The target was the bacterial AbiEi antitoxin, a transcriptional regulator from a type IV toxin-antitoxin system.

Target sequence: MKTTQALKLLNQWDSTGRYVYLKRDLRKIIQEPQHTFDATISRLVQAGILERAAHGIYVYALSRHADGNTLDLIARNLRRGEITYESYESALSEFGVISQNLIDRRTYATTGKSGEYHTSYGVAELTHTKLSPAQILPGLIHITGRGVPMATKQLAYQNLKATRRNLSLIDYEELAAHA

Starting nanobody, numbered sequentially along the chain: QVQLVESGGGLVQPGGSLRLSCAASGFPDGTFSSARMGWFRQAPGQGLEAVAAIRPSGGSTYYADSVKGRFTISRDNSKNTLYLQMNSLRAEDTAVYYCAAIPEESDPSSDVEVYWGQGTLVTVSS

The predicted pose of the binder on its target:
């Protein structure tokens, strides 16, 4: 596939809000034989049209949606098929429960494997939770324009407490405050 | 229909500067400001490379690593014009430079178009 054809295709998907891909997603979109497909991806990365943000994760670099949502979408795609949501320190900071701002780092809970991923869009810190979907789903806040939901104060604290991390940073008055 | 015309290319010595312009026409009233715009280049015998892109008002810019700190993309929505200020030019910047535009679609199910200019040649040679 020529680069100009790939740009048109990537912009068509971008118009629907899709600009972060697994390699297999790109294979379904581009629909080339494996050898030709690998060459197309390599050429698009070398041209700066695709960015390899993490192993097997590609970002359309010229997307209209490139903003803070990009890191959320990377985290979601790192654990495709799992529940992934912002929790722990970065979520509690959004509620003012932790006064320290996390710069270029976002903390996620996932039903998948833990991992830390350093990207040009920031650091995605994923931590495994043993909570069931029935325990997680009621505690999720769905925010328009975000690639993953955010935990409520209560769910984010429950996640943090279960791992015993940074509990000294908690403002317990703010945690107890009503919405 | 959208048309793009590049200008400002030419011969320049290494370390020199050039300013490329891209005059856009055929945008419905006021819709140029909503378009994503970019500069691409193609050196002889090489593939197309993204150089810089600028999103609509209040949006971010993109720069290829090879041009960061040397090139500046800007737009003047009152003149329907895109610019590329190229400083500290190097021999490897020699290429045909293309302006591209992606208009804002009013319907997400509509086909997306990418409009291209015909290019302007930049030669960096001592």
């Amino acid at each position: 596939m020529k680069t100009t054809q790939a740009l048109k295709l990537l912009n068509q998907w971008d118009s629907t809000g899709r600009y972060v891909y697994l390699k297999r997603d790109l294979r379904k979109i581009i629909q080339e034989p494996q050898h030709t497909f690998d060459a197309t991806i390599s050429r698009l990365v070398q041209a700066g049209i695709l960015e390899r943000a993490a192993h097997g994760i590609y970002v359309y670099a010229l997307s209209r949606h490139a903003d803070g949502n990009t890191l959320d979408l990377i985290a979601r795609n790192l654990r495709r098929g799992e529940i992934t949501y912002e929790s722990y320190e970065s979520a509690l900071s959004e509620f003012g429960v932790i006064s320290q701002n996390l710069i270029d780092r976002r903390t996620y809970a996932t039903t998948g494997k833990s991992g830390e991923y350093h990207t040009s869009y920031g650091v995605a810190e994923l931590t495994h939770t043993k909570l069931s979907p029935a325990q997680i789903l009621p505690g999720l806040i769905h925010i328009t324009g975000r690639g993953v939901p955010m935990a409520t104060k209560q769910l984010a604290y429950q996640n943090l407490k279960a791992t015993r991390r940074n509990l000294s940073l908690i403002d317990y008055e703010e945690l107890a405050a009503h919405a | 229909q959208v048309q793009l015309v590049e200008s400002g290319g030419g011969l320049v010595q290494p370390g020199g500067s050039l300013r490329l312009s891209c005059a856009a026409s055929g945008f419905p009233d006021g819709t140029f400001s909503s378009a994503r715009m970019g500069w691409f280049r193609q050196a002889p015998g090489q593939g197309l490379e993204a150089v810089a892109a600028i999103r609509p008002s209040g949006g971010s810019t993109y720069y290829a690593d090879s041009v960061k700190g040397r090139f500046t993309i800007s737009r003047d929505n009152s003149k329907n014009t895109l610019y590329l200020q190229m400083n500290s030019l190097r021999a490897e910047d020699t290429a045909v430079y293309y302006c591209a535009a992606i208009p804002e679609e009013s319907d997400p199910s509509s086909d997306v178009e990418v409009y291209w200019g015909q290019g302007t040649l930049v030669t960096v040679s001592s």

Nothing was tested at the bench, so every structure and every effect on binding here is a model's prediction.

## Round 1: V112Y

V112Y was predicted to weaken binding relative to the starting design, the first parent. In the binder's CDR3, Val112 had rested against the target's Asn11 and Gln12. With tyrosine there, the nanobody could not be placed reliably, perhaps because the ring was too bulky to sit against that helix. Valine stayed.

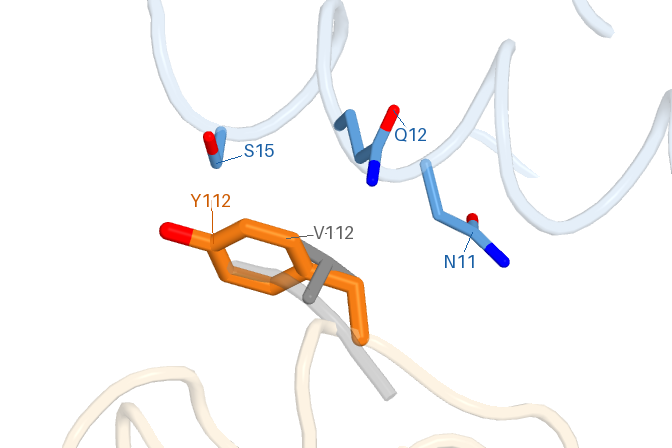
V112Y, with the old side chain in gray, the new one in orange, and the target's Asn11, Gln12 and Ser15 in blue. Each close-up shows one of several predicted models, with close polar atoms joined by dashes; the description keeps to bonds found in a majority of the models.

## Round 2: I102F

The computed effect of I102F on binding, judged against the parent, was an improvement. Ile102 in CDR3 had touched the target's Asn11, and phenylalanine kept that contact while also reaching Leu7. An aromatic ring is a good partner for leucine, so extra hydrophobic packing is a plausible explanation.

Elsewhere, the binder's Ala50 settled against the target's Leu62, while the binder's Arg36 lost its salt bridge to the target's Asp14. I102F was carried forward.

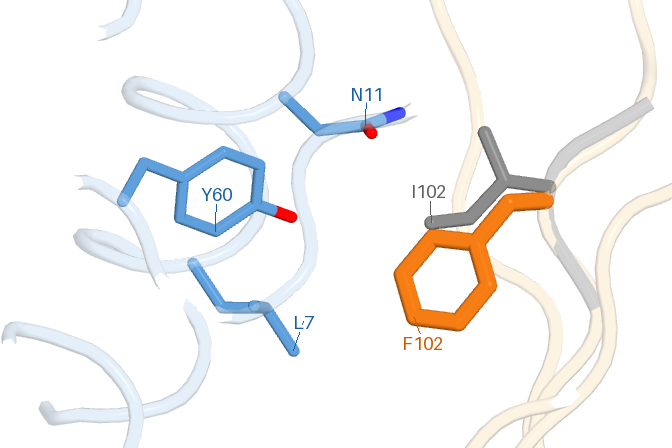
I102F, shown with the target's Leu7, Asn11 and Tyr60.

## Round 3: S110F

Predicted affinity for the S110F variant went up. Neither serine nor phenylalanine at this CDR3 position made lasting contact with the target, so the contacts do not explain the gain. S110F joined I102F in the new parent.

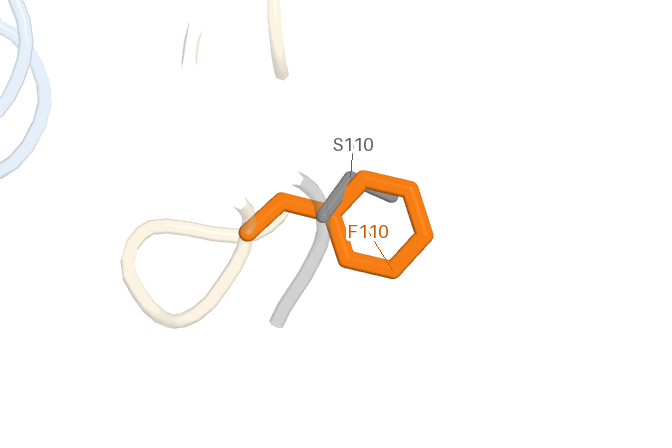
S110F, with no target residue near enough to draw.

## Round 4: V114D

V114D was worth a look because it severely impaired modelled binding. Val114 in CDR3 had leaned on the target's Lys8. Aspartate might seem a natural partner for lysine, but the variant had no dependable bound structure. Valine was probably supplying nonpolar packing that a short, charged side chain could not replace. The mutation was dropped.

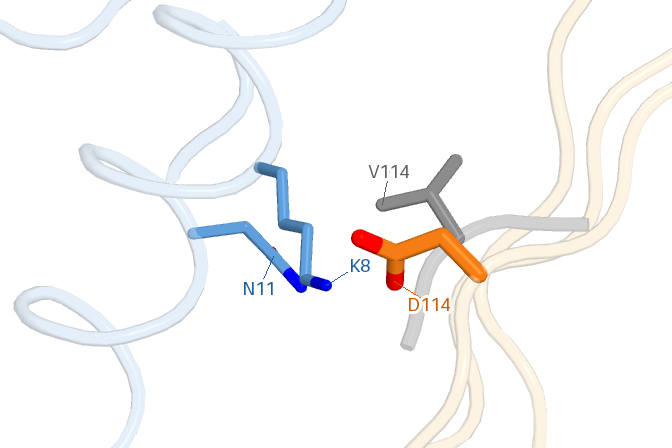
V114D laid onto the parent's pose, with the target's Lys8 and Asn11.

## Round 5: S109P

The S109P change was neutral for predicted binding. Ser109 in CDR3 had no consistent partner on the target, and proline only grazed the target's Ser15. The loop apparently tolerated a more constrained backbone here without profiting from it, and the parent kept serine.

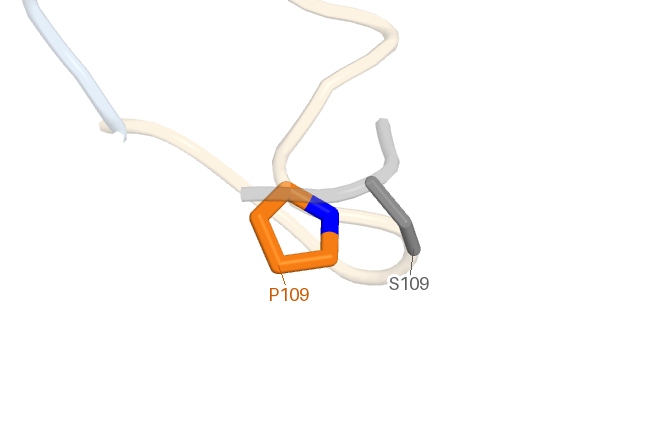
S109P, with no target residue within drawing range.

## Round 6: M37V

Relative to the parent, M37V was expected to be highly detrimental to binding. This CDR1 position did not steadily engage the target with either side chain, but contacts shifted elsewhere. The binder's Arg36 regained its salt bridge to the target's Asp14, and the binder's Arg55 formed a hydrogen bond to the target's backbone at Ser63. Meanwhile, framework Trp116 came away from the target's Thr4.

Those shifts do not readily account for so large a loss. A shorter, branched residue may have disturbed the nanobody's own packing. Methionine was retained.

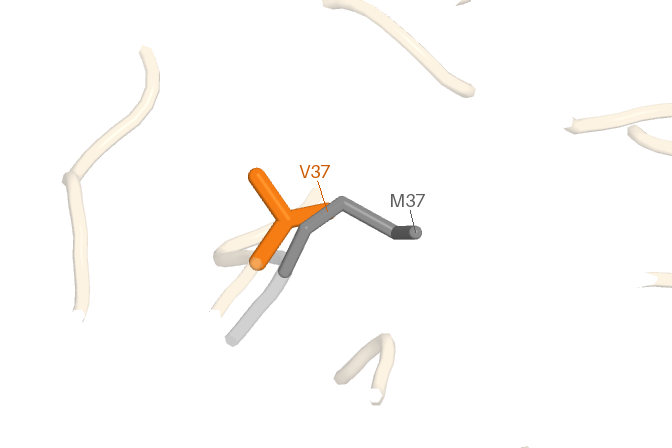
M37V, with no target residue close enough to show.

## Round 7: R36N

The predicted effect of R36N was a large reduction in binding compared with the parent. Arg36 in CDR1 had hydrogen-bonded to the target's Asn11 and Leu62 backbone, and lay against the target's Arg64 despite their shared positive charge. Asparagine gave no trustworthy arrangement of the complex. It can form hydrogen bonds too, but may have been too short to bridge these partners and too polar to substitute by packing. Arginine stayed.

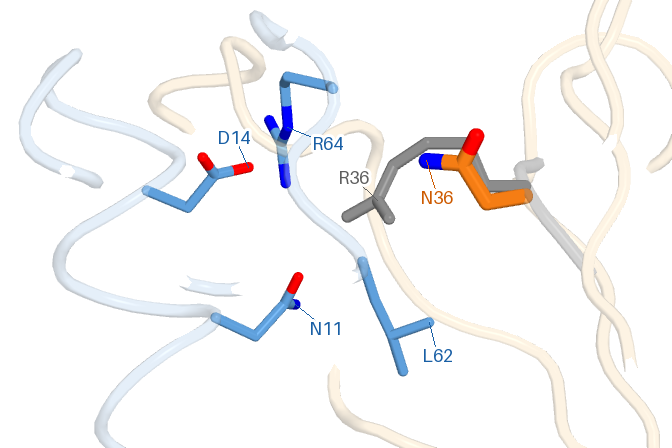
R36N laid onto the parent's pose, with the target's Asn11, Asp14, Leu62 and Arg64.

## Round 8: E105T

With E105T, predicted affinity rose. In the parent, Glu105 of CDR3 only brushed the target's Arg64, and threonine made no lasting contact at all. However, the neighboring binder residue, Glu104, now packed against Arg64. The benefit may therefore have been indirect, with the loop presenting a different glutamate to the positive side chain. E105T was carried forward alongside I102F and S110F.

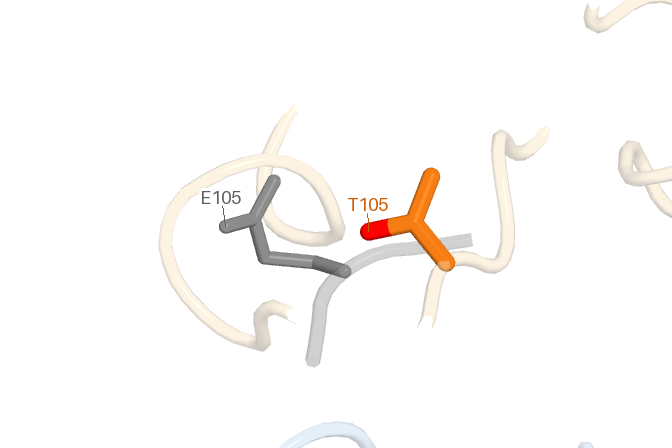
E105T, with the old binder laid onto the new pose and no target residue near enough to draw.

## Round 9: V114D

V114D merited another look on the updated parent, where it sharply impaired predicted binding. The binder's Val114 now sat against the target's Asn11, and aspartate again left the binding mode unresolved. The same result in two backgrounds suggests that a carboxylate is costly here, possibly because it must shed water to approach the helix. Valine was kept.

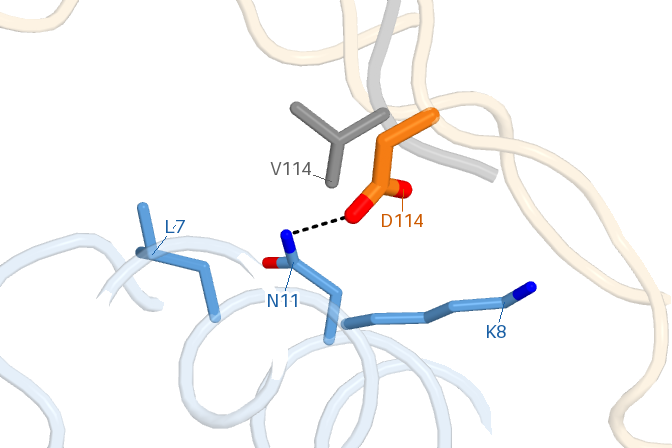
V114D beside the target's Leu7, Lys8 and Asn11.

## Round 10: R36L

The R36L change made little difference to computed binding. Leucine gave up arginine's hydrogen bonds to the target's Asn11 and Leu62, but still packed against Arg64, now without a like charge beside it. In the binder's CDR2, Arg55 gained hydrogen bonds to the target's backbone at Ala61 and Ser63, along with packing against Arg64. These gains and losses may have roughly cancelled. The parent was unchanged.

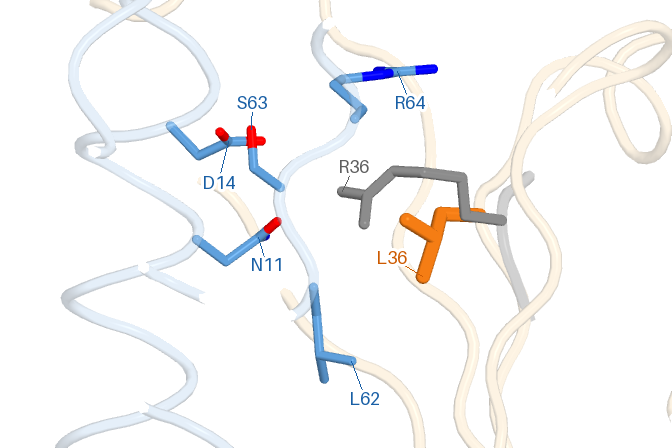
R36L among the target's Asn11, Asp14, Leu62, Ser63 and Arg64.

## Round 11: S109P

S109P, this time in a parent carrying Thr105, was predicted to be neutral for binding. Neither serine nor proline held a contact with the target. The binder's Val114 picked up packing against the target's Lys8, to no evident advantage, and the mutation was left behind.

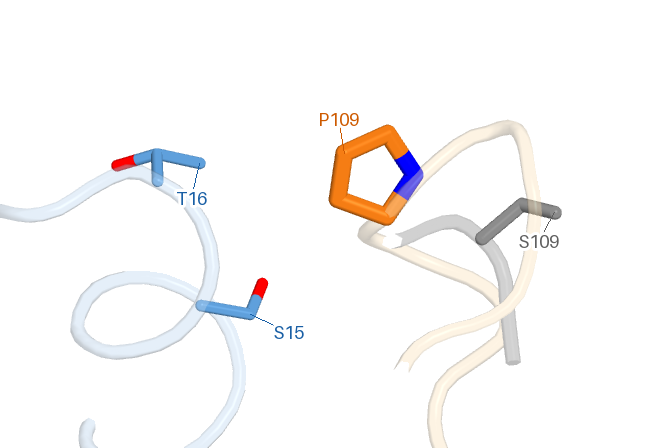
S109P, shown with the target's Ser15 and Thr16.

## Round 12: R36Y

Judged against the parent, the effect of R36Y was a steep fall in modelled binding. The binder's Arg36 had reached the target's Asn11, Leu62 and Arg64, whereas the tyrosine variant could not be positioned with any certainty. Since leucine had been tolerated, losing arginine's hydrogen bonds was unlikely to be the whole story. A broad, rigid ring may simply have fitted poorly. R36Y was discarded.

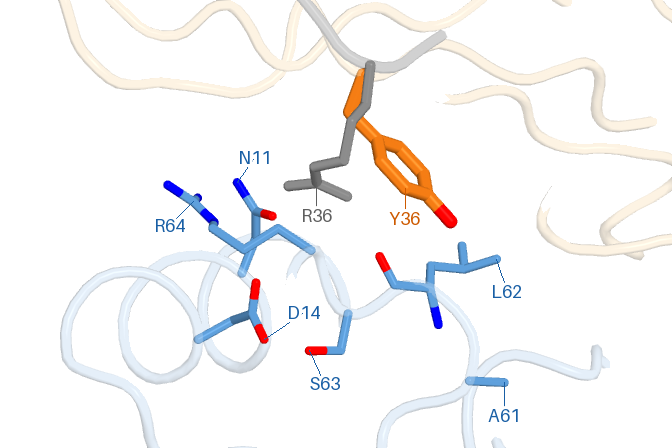
R36Y laid onto the parent's pose, with the target's Asn11, Asp14 and Ala61 through Arg64.

## Round 13: V112L

Predicted affinity for the V112L variant stayed about the same. Leucine preserved valine's packing against the target's Gln12 and added a hydrogen bond to it from its own backbone. The binder's Val114 also gained contact with the target's Lys8. Together with the tyrosine result, this suggests room for a slightly larger aliphatic residue, though little reward for one. The parent kept valine.

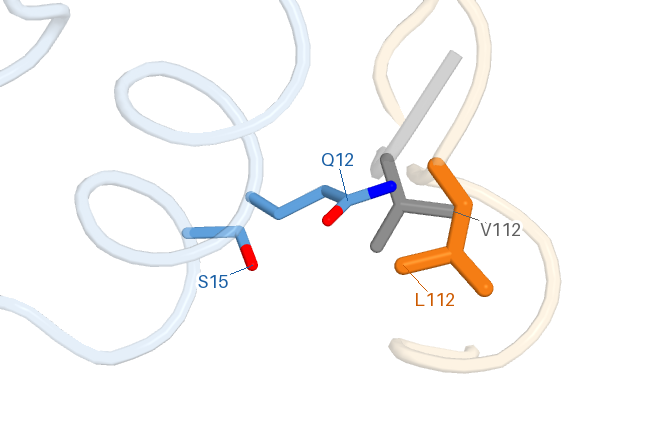
V112L next to the target's Gln12 and Ser15.

## Round 14: R36K

R36K deserved a look because it weakened predicted binding. Lysine kept the hydrogen bond to the target's Leu62 backbone and the packing against Arg64. It formed a salt bridge with the target's Asp14 but lost the hydrogen bond to Asn11. In CDR3, Val114 met the target's Lys8, while Val112 parted from the target's Gln12.

Keeping the positive charge was evidently not enough. Lysine may have reproduced neither arginine's spread of hydrogen bonds nor the compensation seen with leucine. It was not adopted.

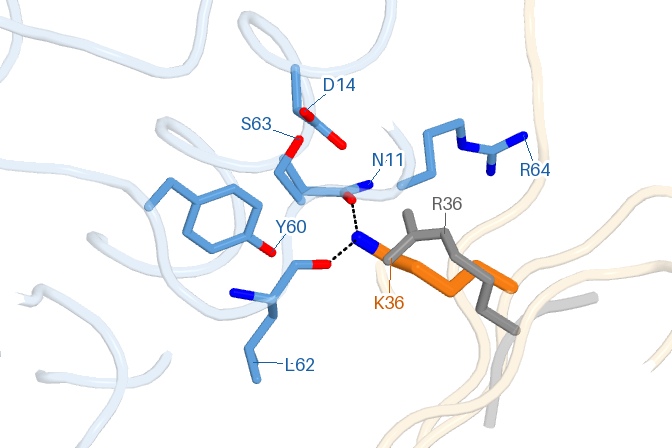
R36K with the target's Asn11, Asp14, Tyr60 and Leu62 through Arg64.

## Round 15: Y62F

The Y62F change was about neutral for modelled binding. Tyr62 in the binder's CDR2 had lain across the target's Gly48, Ala61 and Leu62. Phenylalanine let go of Gly48 but held Ala61 and Leu62, suggesting that the ring's fit against those nonpolar residues mattered more than the hydroxyl. Tyrosine remained in the parent.

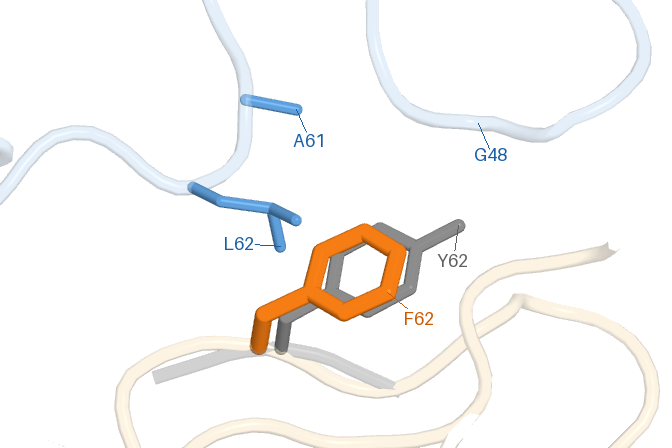
Y62F beside the target's Gly48, Ala61 and Leu62.

## Round 16: P103Y

P103Y was predicted to be very damaging to binding relative to the parent. Pro103 in CDR3 had no stable contact with the target, yet replacing it left no convincing bound arrangement. It sits between the binder's Phe102 and Glu104, which both touched the target, so its rigid backbone may have helped to position them. The bulk of tyrosine could also have contributed. Proline stayed.

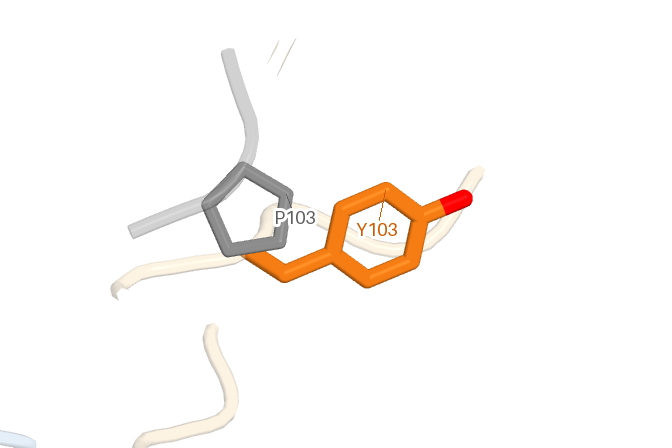
P103Y, with no target residue close enough to include.

## Round 17: E104D

The computed effect of E104D was a large loss of binding compared with the parent. Glu104 in CDR3 had both packed against the target's Arg64 and formed a salt bridge with it. Aspartate has the same charge but is one methylene shorter, and it made no persistent target contact, which points to reach as the problem.

Farther along the loop, Val112 lost the target's Gln12 and Glu113 lost its salt bridge to the target's Lys8, although Val114 gained packing on that lysine. The mutation was dropped.

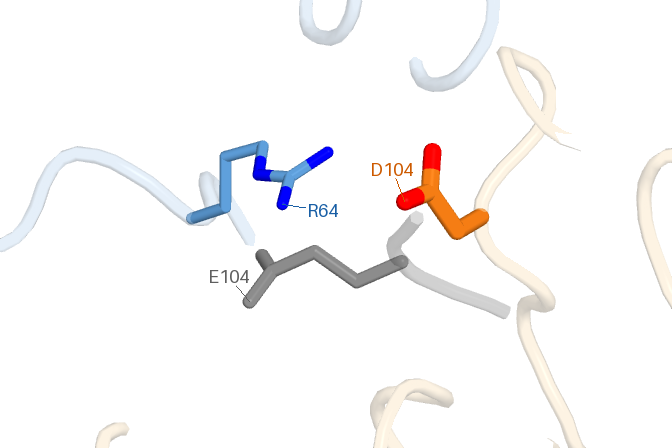
E104D, shown with the target's Arg64.

## Round 18: Y62W

Predicted affinity for the Y62W variant went down. Where the binder's Tyr62 had covered the target's Gly48, Ala61 and Leu62, tryptophan touched only Leu62. Framework Phe40 gained contact with the target's Ile49, and the binder's Arg55 hydrogen-bonded to the target's Ser63 backbone, but these did not make up the difference. Given that phenylalanine was tolerated, this patch seems to suit a single ring better than the larger indole. Tyrosine was retained.

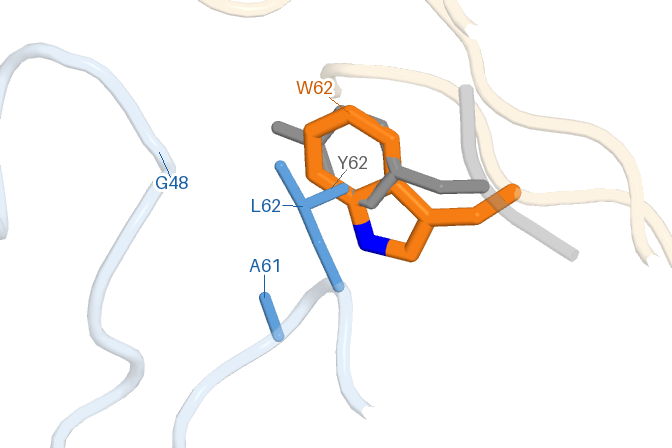
Y62W with the target's Gly48, Ala61 and Leu62.

## The resulting design

The best design carried I102F, S110F and E105T, all in CDR3. It was predicted to bind far better than the starting nanobody, and its interface was modelled with confidence.

Final sequence: QVQLVESGGGLVQPGGSLRLSCAASGFPDGTFSSARMGWFRQAPGQGLEAVAAIRPSGGSTYYADSVKGRFTISRDNSKNTLYLQMNSLRAEDTAVYYCAAFPETSDPSFDVEVYWGQGTLVTVSS

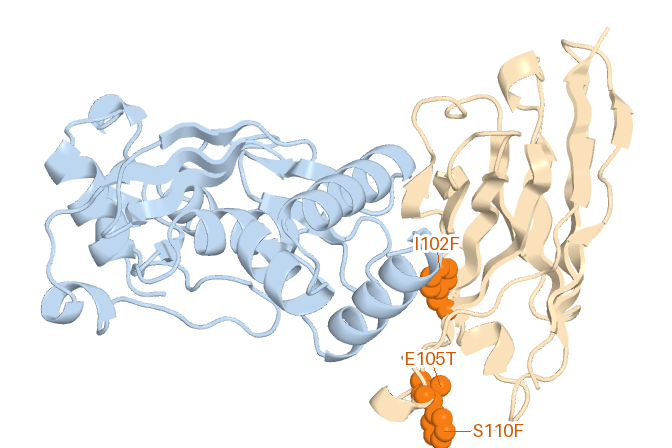
The whole final complex, with the target in pale blue, the binder in pale orange, and the side chains changed by I102F, E105T and S110F as orange spheres.

## What this target wants from a binder

The predictions favor nonpolar packing along the target's N-terminal helix. In the best design, the binder's Phe40, Phe102 and Trp116 gathered around the target's Leu7, while binder residues Val112 and Val114 met the target's Gln12 and Asn11, respectively. Valine or leucine suits position 112, and valine suits 114. Framework Leu48 also touched the target's Thr3, and Ala50 shared a backbone hydrogen bond with the target's Ala47, though no framework position was varied.

Against the target's loop from Ala61 to Arg64, the favored binder residues are tyrosine or phenylalanine at 62, arginine or leucine at 36, and glutamate, with its longer reach, at 104. The binder's Asp111 and Glu113, neither of them mutated, added salt bridges to the target's Arg64 and Lys8, respectively.

The predictions argue against aspartate at binder positions 104 and 114, tyrosine at 112, tryptophan at 62, and asparagine, tyrosine or lysine at 36. They also favor Phe110 and Thr105, and keeping Met37 and Pro103, even though none of these binder residues held a steady contact with the target.